Biochemist: The target is a DUF4398 domain-containing protein from Marinilabiliales, possibly just one domain of it: MKKKLLFVLAVGTTVLFSSCGKVPQVEIDCANAAIEVAKSVGANVYVAEDFAALQDSMRSVNENVEVQNAKFFKNFDHVKAQLVVLNAMVVEVKDNAEARKEEVKLEIDSLQAEVDSIVMQNKELTTQAPKGKEGVAALEAIKGDISLIEASLIDVAGLVSQDQLIVALDKVKAAKEKALEINTELNEVIAKYAKNKRK

The starting antibody Fv, with each chain numbered sequentially, is: VH: QVQLLESGAELARPGASVKLSCKASGYTFTSKVMQWVRQRPGQGLEWIGAIITTSGITRYSQKFKGKATLTADTSSSTASMQLSSLASEDSAVYYCARTNYPRNYWGQGTSVTVSS VL: DIQMTQSPSSLSASLGGKVTITCKANQDINNELAWYQHKPGKGPRLLIYYASNLASGISSRFSGSGSGRDYSFSISNLEPEDAATYYCLQYLSYIRTFGGGTKLEIK

The two are predicted to dock like this:
């Protein structure tokens, strides 16, 4: 995947490509290839909005080429300027994608630690819950849900080891949301039981 | 152009604390994770921890939990590391780094000497 | 934590020669491995990333290879400025782990 870093910056050949009335096809081909390199490092996954902006910029280039091709007196200077800006955008998007990947590694671990803590709290709360006939069935359902959350955390670890970090991030976020729902439910049940006993 | 400028050398007594700083310059919005590494005399490089500079999320090597505390101030583009309860084994050169691959930037290093 | 075993710990070689350094991880690290050059008084310098990709501005005399758990780094046509300590680093995990280092001396 990383073997596609062979694009030569054409700074030393700008004289050869300075034809105002000719489509800058070499520059266009280089820009398309650079966008593909950005995709190959995961920009479409890690920084999807930035990557979409690259695609929009390239679409604008193609539209402006069509506008100039329809004219009797063609001038591609604006298109060449757009391509210079687009190449700078590609460099930034690639850098942002790698930065986001490193950030996600830390976020996943932080969230797993949070979910582990909430799961421990939920397990403790299940020992305090009412054990009446109706409460036993609800408690067993909650314990089942806690076990599913624990299985999800194992799956997250596997996804991380497979370099599927965005999928892992989404999964641990969902696990946190579910763990918090259970925590709220358990606390409400315990509070209601304590309130009813005082009456 | 990204540059990481670390604070000056520190001399401290055992049990004291020091705070090291790392000021980023250039395109500050591109630096999201700051790494910290040290090298003790005659030893190899050791990873200390990392901070997400915008959210403040930190993670540490087990060895440095309770020893190092990482913070970041996005308004001044400065990451900081506080080292507490200093001992002689904490004498080292400390580096901050922004290690996006292939873009990779390191500070010049800050020497910390803990004297008895 | 992922352990990195780097060998040899020191190496002596002649100008114009070639050296090879190895790193072995205790688990698969999916090519998320970098090689650094470190000289006293300076921050580490990135040479190779993603196991085999040459960093920007680095001579093609440096190369990396390997996959899974086993990785190699080579310097060809040794020059005097290559005298330094070299480290591998895994970055698959948020907990980053350096190899023990290889001190290279040029005769």
């Amino acid at each position: 995947m990383k073997k596609k870093l062979l694009f030569v910056l054409a700074v030393g050949t700008t004289v050869l490509f300075s034809s105002c009335g000719k489509v800058p096809q070499v520059e266009i081909d280089c820009a398309n290839a650079a966008i593909e390199v950005a995709k190959s490092v995961g920009a479409n996954v890690y920084v999807a909005e930035d990557f979409a902006a690259l695609q929009d910029s390239m679409r604008s280039v193609n539209e402006n080429v069509e506008v100039q091709n329809a004219k009797f007196f063609k001038n591609f200077d604006h298109v060449k300027a757009q391509l210079v800006v687009l190449n700078a955008m590609v460099v930034e998007v690639k850098d942002n994608a790698e930065a986001r990947k490193e950030e996600v590694k830390l976020e996943i671990d932080s969230l797993q630690a949070e979910v582990d803590s909430i799961v421990m709290q939920n397990k403790e709360l299940t020992t305090q819950a009412p054990k009446g006939k109706e409460g036993v069935a609800a408690l067993e359902a909650i314990k089942g849900d806690i076990s599913l959350i624990e299985a999800s955390l194992i799956d997250v670890a596997g996804l991380v080891s497979q370099d599927q970090l965005i999928v892992a991030l989404d999964k641990v976020k969902a696990a946190k949301e579910k763990a918090l729902e259970i925590n709220t439910e358990l606390n409400e049940v315990i509070a209601k039981y304590a309130k009813n006993k005082r009456k | 152009q990204v540059q990481l400028l670390e604070s000056g050398a520190e001399l401290a007594r055992p049990g004291a604390s020091v705070k090291l700083s790392c000021k980023a310059s250039g395109y500050t919005f591109t630096s999201k994770v700051m790494q910290w590494v040290r090298q003790r005399p005659g030893q190899g490089l050791e990873w200390i921890g990392a901070i997400i500079t915008t959210s403040g999320i930190t993670r540490y090597s087990q060895k440095f939990k309770g020893k190092a505390t990482l913070t970041a101030d996005t308004s001044s583009s400065t990451a900081s590391m506080q080292l507490s309860s200093l001992a002689s084994e904490d004498s080292a050169v400390y580096y901050c780094a922004r290690t996006n691959y292939p873009r990779n930037y390191w500070g010049q290093g800050t020497s910390v000497t803990v004297s008895s | 934590d992922i352990q990195m075993t780097q060998s040899p710990s020191s190496l002596s070689a002649s100008l114009g020669g070639k050296v090879t350094i190895t790193c072995k991880a205790n688990q698969d690290i999916n090519n998320e491995l970098a090689w650094y050059q470190h000289k006293p008084g300076k921050g580490p310098r990135l040479l190779i990333y993603y196991a085999s990709n040459l960093a920007s501005g680095i001579s093609s005399r440096f190369s990396g290879s390997g996959s899974g758990r086993d990785y190699s780094f080579s310097i060809s046509n040794l020059e005097p400025e290559d005298a330094a300590t070299y480290y591998c680093l895994q970055y698959l995990s948020y907990i980053r782990t350096f190899g023990g280092g290889t001190k290279l001396e040029i005769k």

Structural biologist: All structures and binding effects here are inferred by computation, not observed.

Biochemist: How would heavy T99→F with light E32→K change the interaction with the target?

Structural biologist: It is predicted to weaken it sharply, leaving no reliable pose. Heavy T99 only grazes target E102, but light E32 salt-bridges target K101 and K105. Lysine would face like charges there, which may contribute. The start remains the working design.

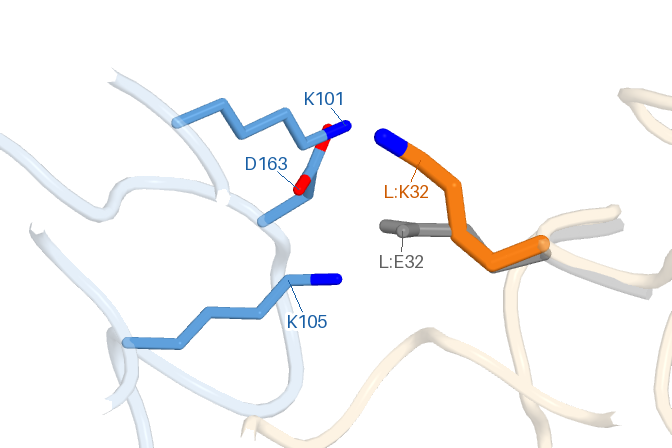
Light E32→K overlaid on the starting pose near target K101, K105 and D163, with the old side chain gray, the new orange and target residues blue. Here and below, any dashes link polar atoms that lie close in one sampled model; the description keeps to bonds found in a majority of the models.

Biochemist: Before I order heavy N100→F with heavy R103→K, do they hurt binding?

Structural biologist: Yes, predicted binding suffers badly. Heavy N100 hydrogen-bonds to target D95's backbone and rests against A99, while heavy R103 lies against D95. The variant has no dependable placement, and I can't separate the two effects.

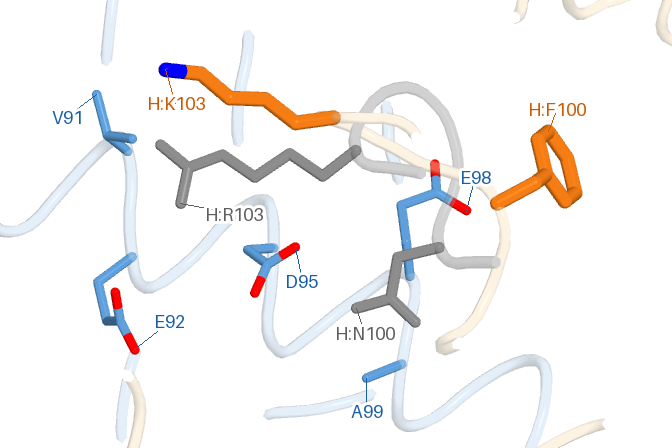
Heavy N100→F and R103→K on the starting pose, with target D95, E98 and A99.

Biochemist: In what direction, if any, would heavy K32→R with heavy R103→K move binding?

Structural biologist: Steeply downward in the prediction, with no trustworthy pose. The original residues touch target E103 and D95, respectively. Both mutations preserve charge, so side-chain reach or shape may matter.

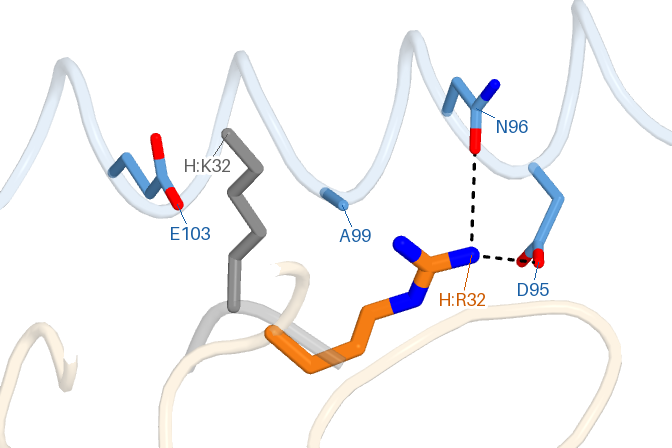
Heavy K32→R with target D95, N96, A99 and E103.

Biochemist: What would heavy N100→I, light Y50→T and light Y94→W do?

Structural biologist: They would greatly weaken modelled binding, leaving the placement unresolved. Light Y50 has no lasting contact, but light Y94 lies against target K105, L106 and D109 and hydrogen-bonds to D109. Tryptophan lacks its hydroxyl, and isoleucine lacks heavy N100's hydrogen-bonding amide.

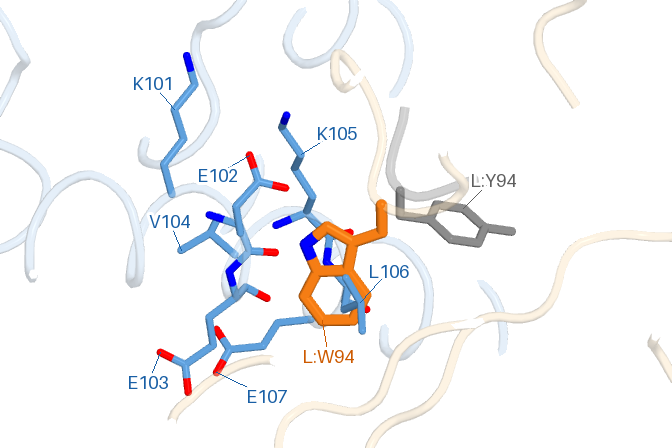
Light Y94→W on the starting pose, with target E102, K105 and L106.

Biochemist: Do light L92→Y and light Y94→N hurt?

Structural biologist: Yes, severely, by prediction, and no convincing complex forms. Light L92 in CDR-L3 only brushes target K105. Asparagine at light 94 is probably too short to cover the surface that tyrosine does.

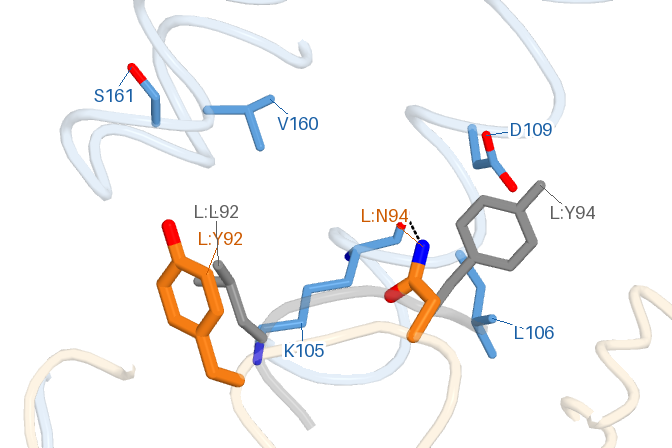
Light Y94→N and L92→Y with target K105, L106, D109 and S161.

Biochemist: Which way would heavy K32→Y with heavy I51→L move binding?

Structural biologist: Far downward, computationally, without a settled pose. Tyrosine removes a CDR-H1 positive charge beside target E103, a plausible cost. Heavy I51 scarcely reaches target L106, so its role is unclear.

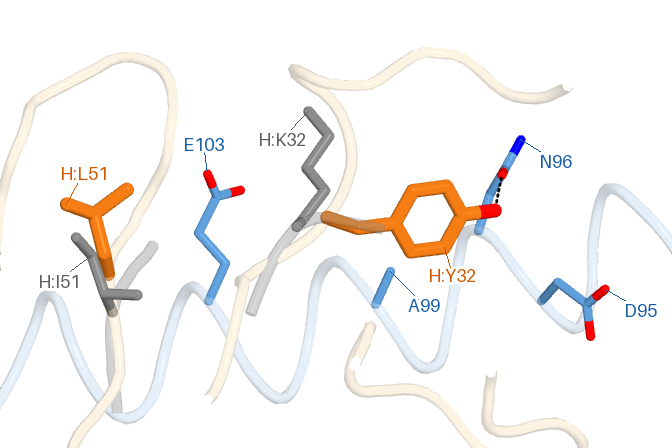
Heavy K32→Y and I51→L with target D95, N96, A99 and E103.

Biochemist: How would heavy I51→T with heavy T54→W change the interaction?

Structural biologist: It is expected to weaken greatly, with no credible pose. These CDR-H2 residues only skim target L106 and E103, respectively, so their contacts don't explain the loss.

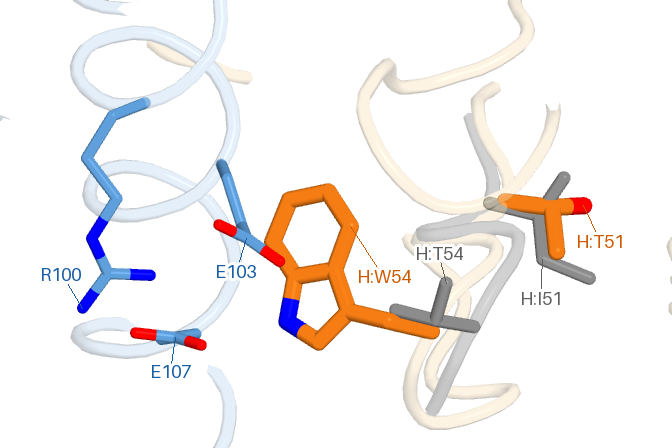
Heavy T54→W and I51→T on the starting pose, with target R100, E103 and E107.

Biochemist: Before I order heavy I51→L, heavy I52→H and light Y94→E, is there a penalty?

Structural biologist: Yes, a large predicted one, and the placement becomes uncertain. Heavy I52 offers a nonpolar surface to target E103 and L106, which histidine may match poorly. Glutamate at light 94 could repel target D109.

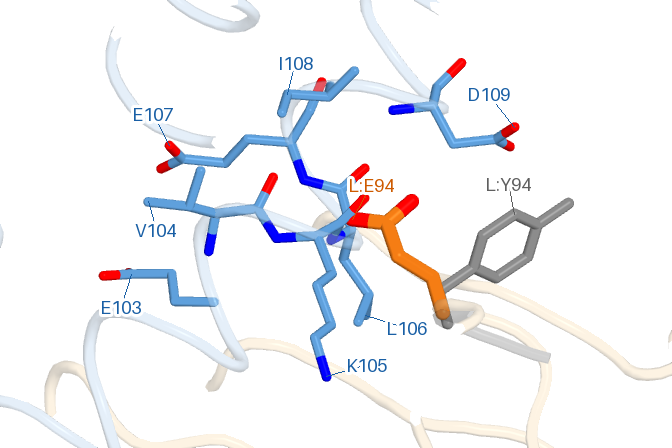
Light Y94→E on the starting pose, with target K105, L106 and D109.

Biochemist: Where would heavy Y101→L, light L92→H and light R96→S take binding?

Structural biologist: Sharply downward in the model, with no reliable arrangement. Heavy Y101 and light L92 just graze target E98 and K105. The likeliest cost is light R96's salt bridge to target E102, which serine cannot make.

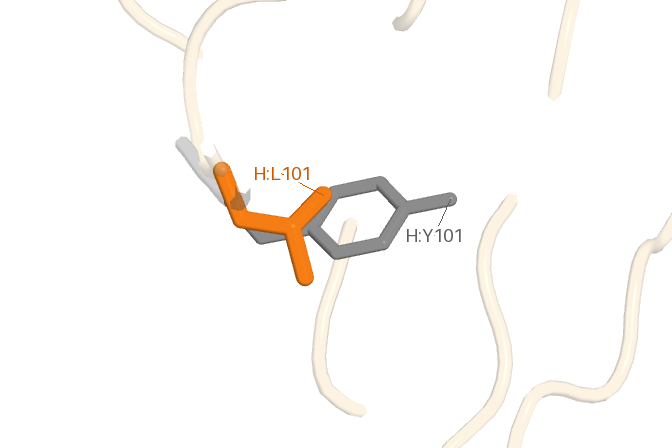
Heavy Y101→L on the starting pose, with no target residue close enough to draw.

Biochemist: What would heavy R103→K with light E32→K do to the interaction?

Structural biologist: They would weaken predicted binding drastically, again without a clear pose. This shortens the side chain beside target D95 and reverses the charge facing target K101 and K105. Both recur in poor variants, but neither appears alone.

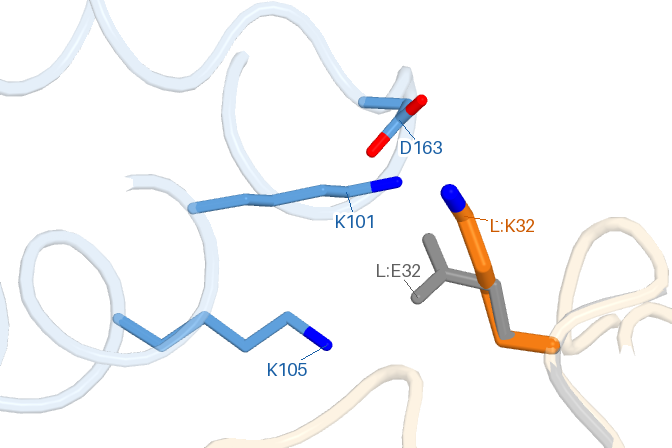
Light E32→K on the starting pose, with target K101, K105 and D163.

Biochemist: Do heavy R98→G, light Y94→R and light R96→Q hurt binding?

Structural biologist: Yes, modelled binding suffers greatly and the pose is unresolved. Heavy R98 has no persistent target contact, though glycine might loosen CDR-H3. The light mutations remove the ring against target L106 and the charge paired with E102.

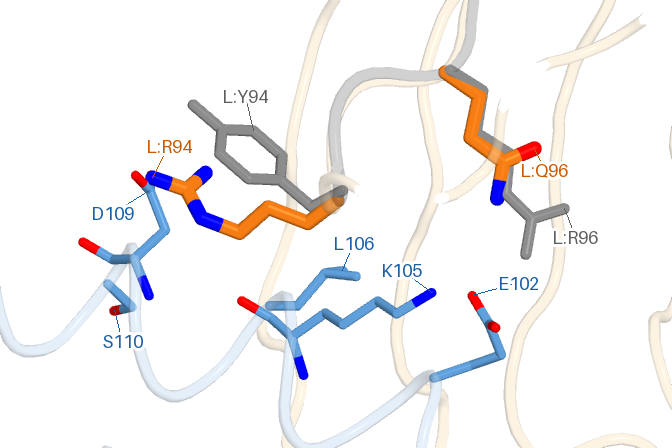
Light Y94→R and R96→Q on the starting pose, with target E102, K105, L106 and D109.

Biochemist: In what direction would heavy A50→E, light Y49→P and light N53→D move it?

Structural biologist: Far downward, as computed, with no firm placement. Neither light residue holds a target contact, though proline could disturb the framework. Heavy A50 brushes target L106, a nonpolar neighbor that may suit glutamate poorly.

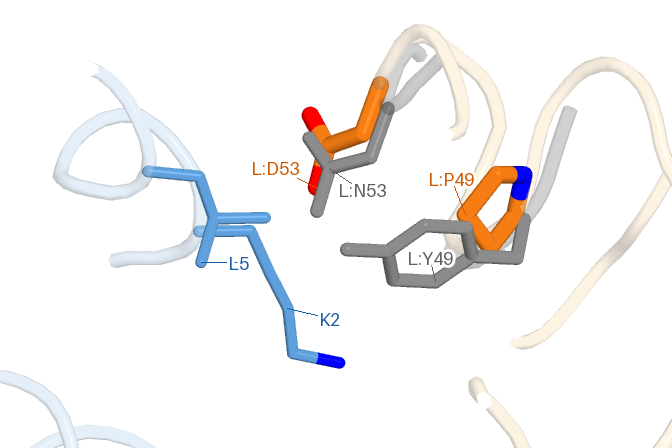
Light N53→D and Y49→P on the starting pose, with target K2 and L5.

Biochemist: How would heavy K32→R, light N53→K and light I95→P change the interaction?

Structural biologist: They are predicted to strengthen it, and this becomes the working design. Where heavy K32 touched target E103, arginine salt-bridges D95, hydrogen-bonds to N96 and rests on A99. Neither light position makes steady contact before or after, though proline may reshape CDR-L3. Light L92 gains a backbone hydrogen bond to target K105, and light Y94 switches its hydrogen bond from target D109 to E102. Heavy R59 loses its bond to D109's backbone. Heavy K32→R fared badly alongside R103→K, so it cannot take sole credit.

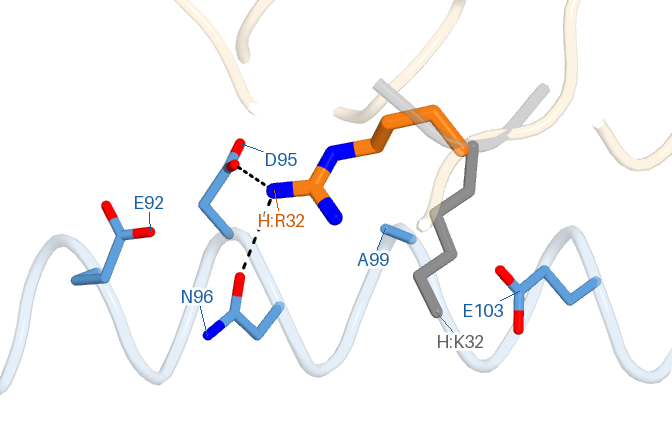
Heavy K32→R with target D95, N96, A99 and E103.

Biochemist: Before I add heavy R59→T, light L92→I and light R96→I, do they hurt?

Structural biologist: Yes, predicted binding falls far below the working design's, with no dependable pose. Heavy R59 spans target L106, D109 and S110 and salt-bridges D109, while light R96 pairs with E102. Losing both charges probably matters more than the conservative swap beside target S161.

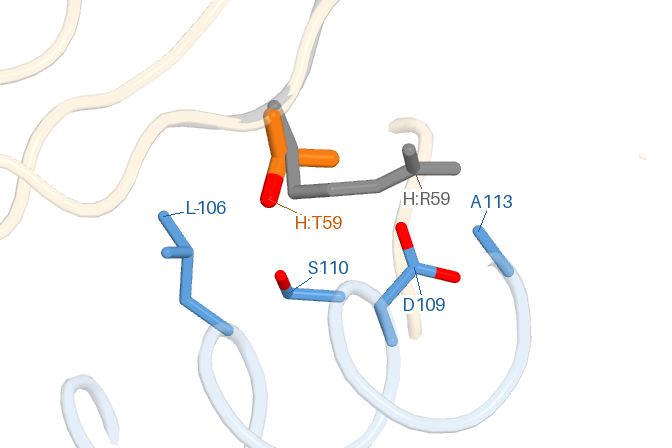
Heavy R59→T on the working design's pose, with target L106, D109, S110 and A113.

Biochemist: Which way would heavy R32→K, I52→L and Y101→D move binding?

Structural biologist: Downward in the prediction, so the working design stays. Lysine keeps contact with target A99 but loses the bonds to D95 and N96. Leucine touches target E103 but no longer L106, although heavy V33 picks that up. Aspartate replaces a glancing contact with a like charge near target E98, and light L92's backbone bond disappears.

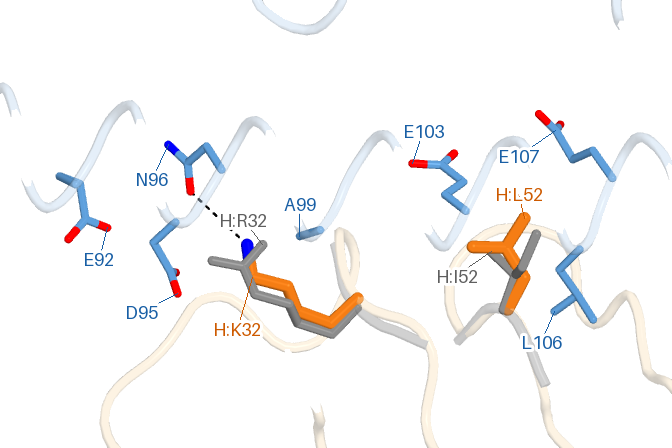
Heavy R32→K and I52→L with target D95, N96, A99, E103 and L106.

Biochemist: How would heavy I52→K, I57→H and T99→R change the interaction?

Structural biologist: They would weaken modelled binding, so none is kept. Lysine gains a salt bridge to target E107, but loses L106 and approaches positively charged target R100. Heavy 57 stays peripheral, and heavy R99 lies against target E102 without a salt bridge. Heavy R32 also loses its bridge to target D95, and heavy R59 its packing against L106 and S110. These losses apparently outweigh the gains.

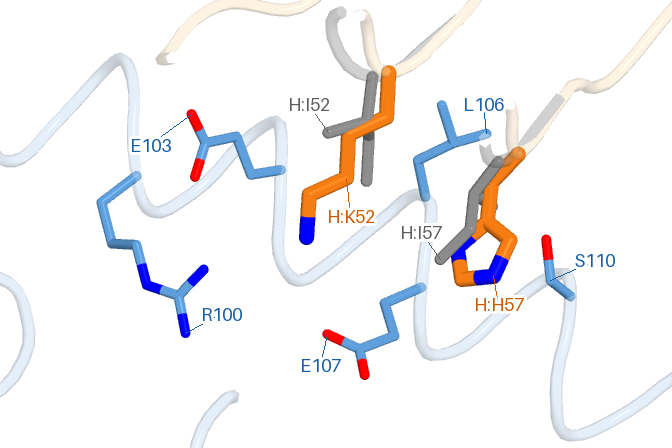
Heavy I52→K and I57→H with target R100, E103, L106 and E107.

Biochemist: Before I order heavy I57→V with heavy N100→F, do they hurt binding?

Structural biologist: No, they are predicted to help, and both are kept. Valine remains peripheral. Phenylalanine gives up asparagine's hydrogen bonds to target D95 and A99 and lies across D95, E98 and A99, plausibly covering their nonpolar portions. Heavy R32 leaves target D95, N96 and A99 to salt-bridge E103, and heavy V33 gains target L106. The earlier poor showing of heavy N100→F came with R103→K on the starting design, so context appears to matter.

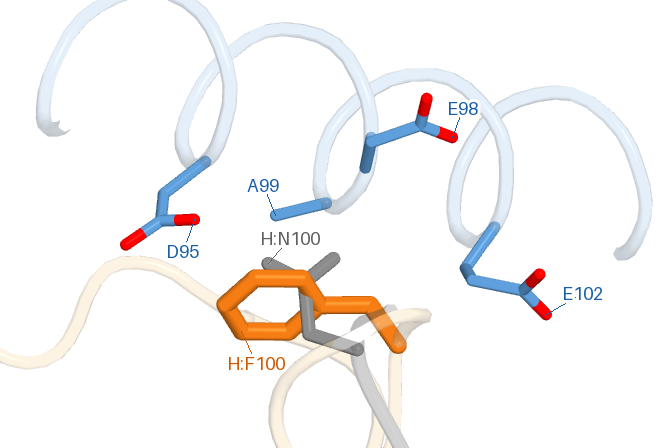
Heavy N100→F with target D95, E98, A99 and E102.

Biochemist: Which design is best overall?

Structural biologist: That one, carrying heavy K32→R, I57→V and N100→F with light N53→K and I95→P. Its predicted binding is far better than the start's, though its interface is only moderately certain: VH: QVQLLESGAELARPGASVKLSCKASGYTFTSRVMQWVRQRPGQGLEWIGAIITTSGVTRYSQKFKGKATLTADTSSSTASMQLSSLASEDSAVYYCARTFYPRNYWGQGTSVTVSS VL: DIQMTQSPSSLSASLGGKVTITCKANQDINNELAWYQHKPGKGPRLLIYYASKLASGISSRFSGSGSGRDYSFSISNLEPEDAATYYCLQYLSYPRTFGGGTKLEIK

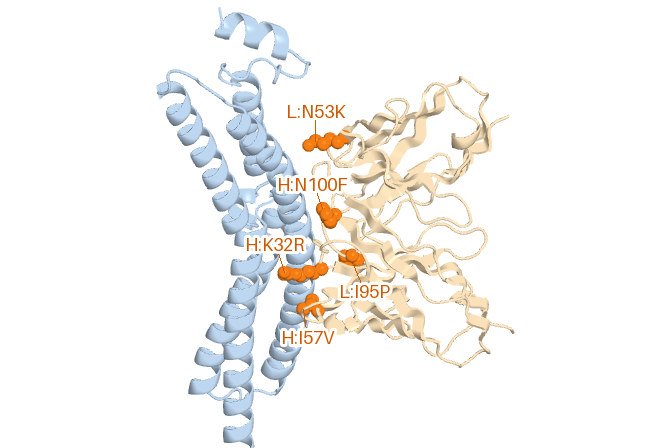
The final complex, target pale blue and binder pale orange, with side chains differing from the start as orange spheres.

Biochemist: What does this target want from a binder?

Structural biologist: The predictions favor matched charges around a nonpolar contact on a mostly helical, acidic surface. Arginines at heavy 32, 59 and 103 and light 96 pair with target E103, D109, D95 and E102, respectively, while light E32 pairs with target K105.

Target L106 is covered by heavy V33, A50 and I52 and by light Y94, whose hydroxyl also reaches target E102. Heavy F100 supplies an aromatic face over target D95, E98 and A99. The backbones of light 91 and 92 hydrogen-bond to target K105, and light N30 to target S161's backbone.

The predictions argue against replacing those arginines, even with lysine at heavy 32 or 103, reversing light E32's charge, replacing light Y94 or heavy I52, or putting an acid near target E98. Since every variant combines mutations, each preference remains an inference.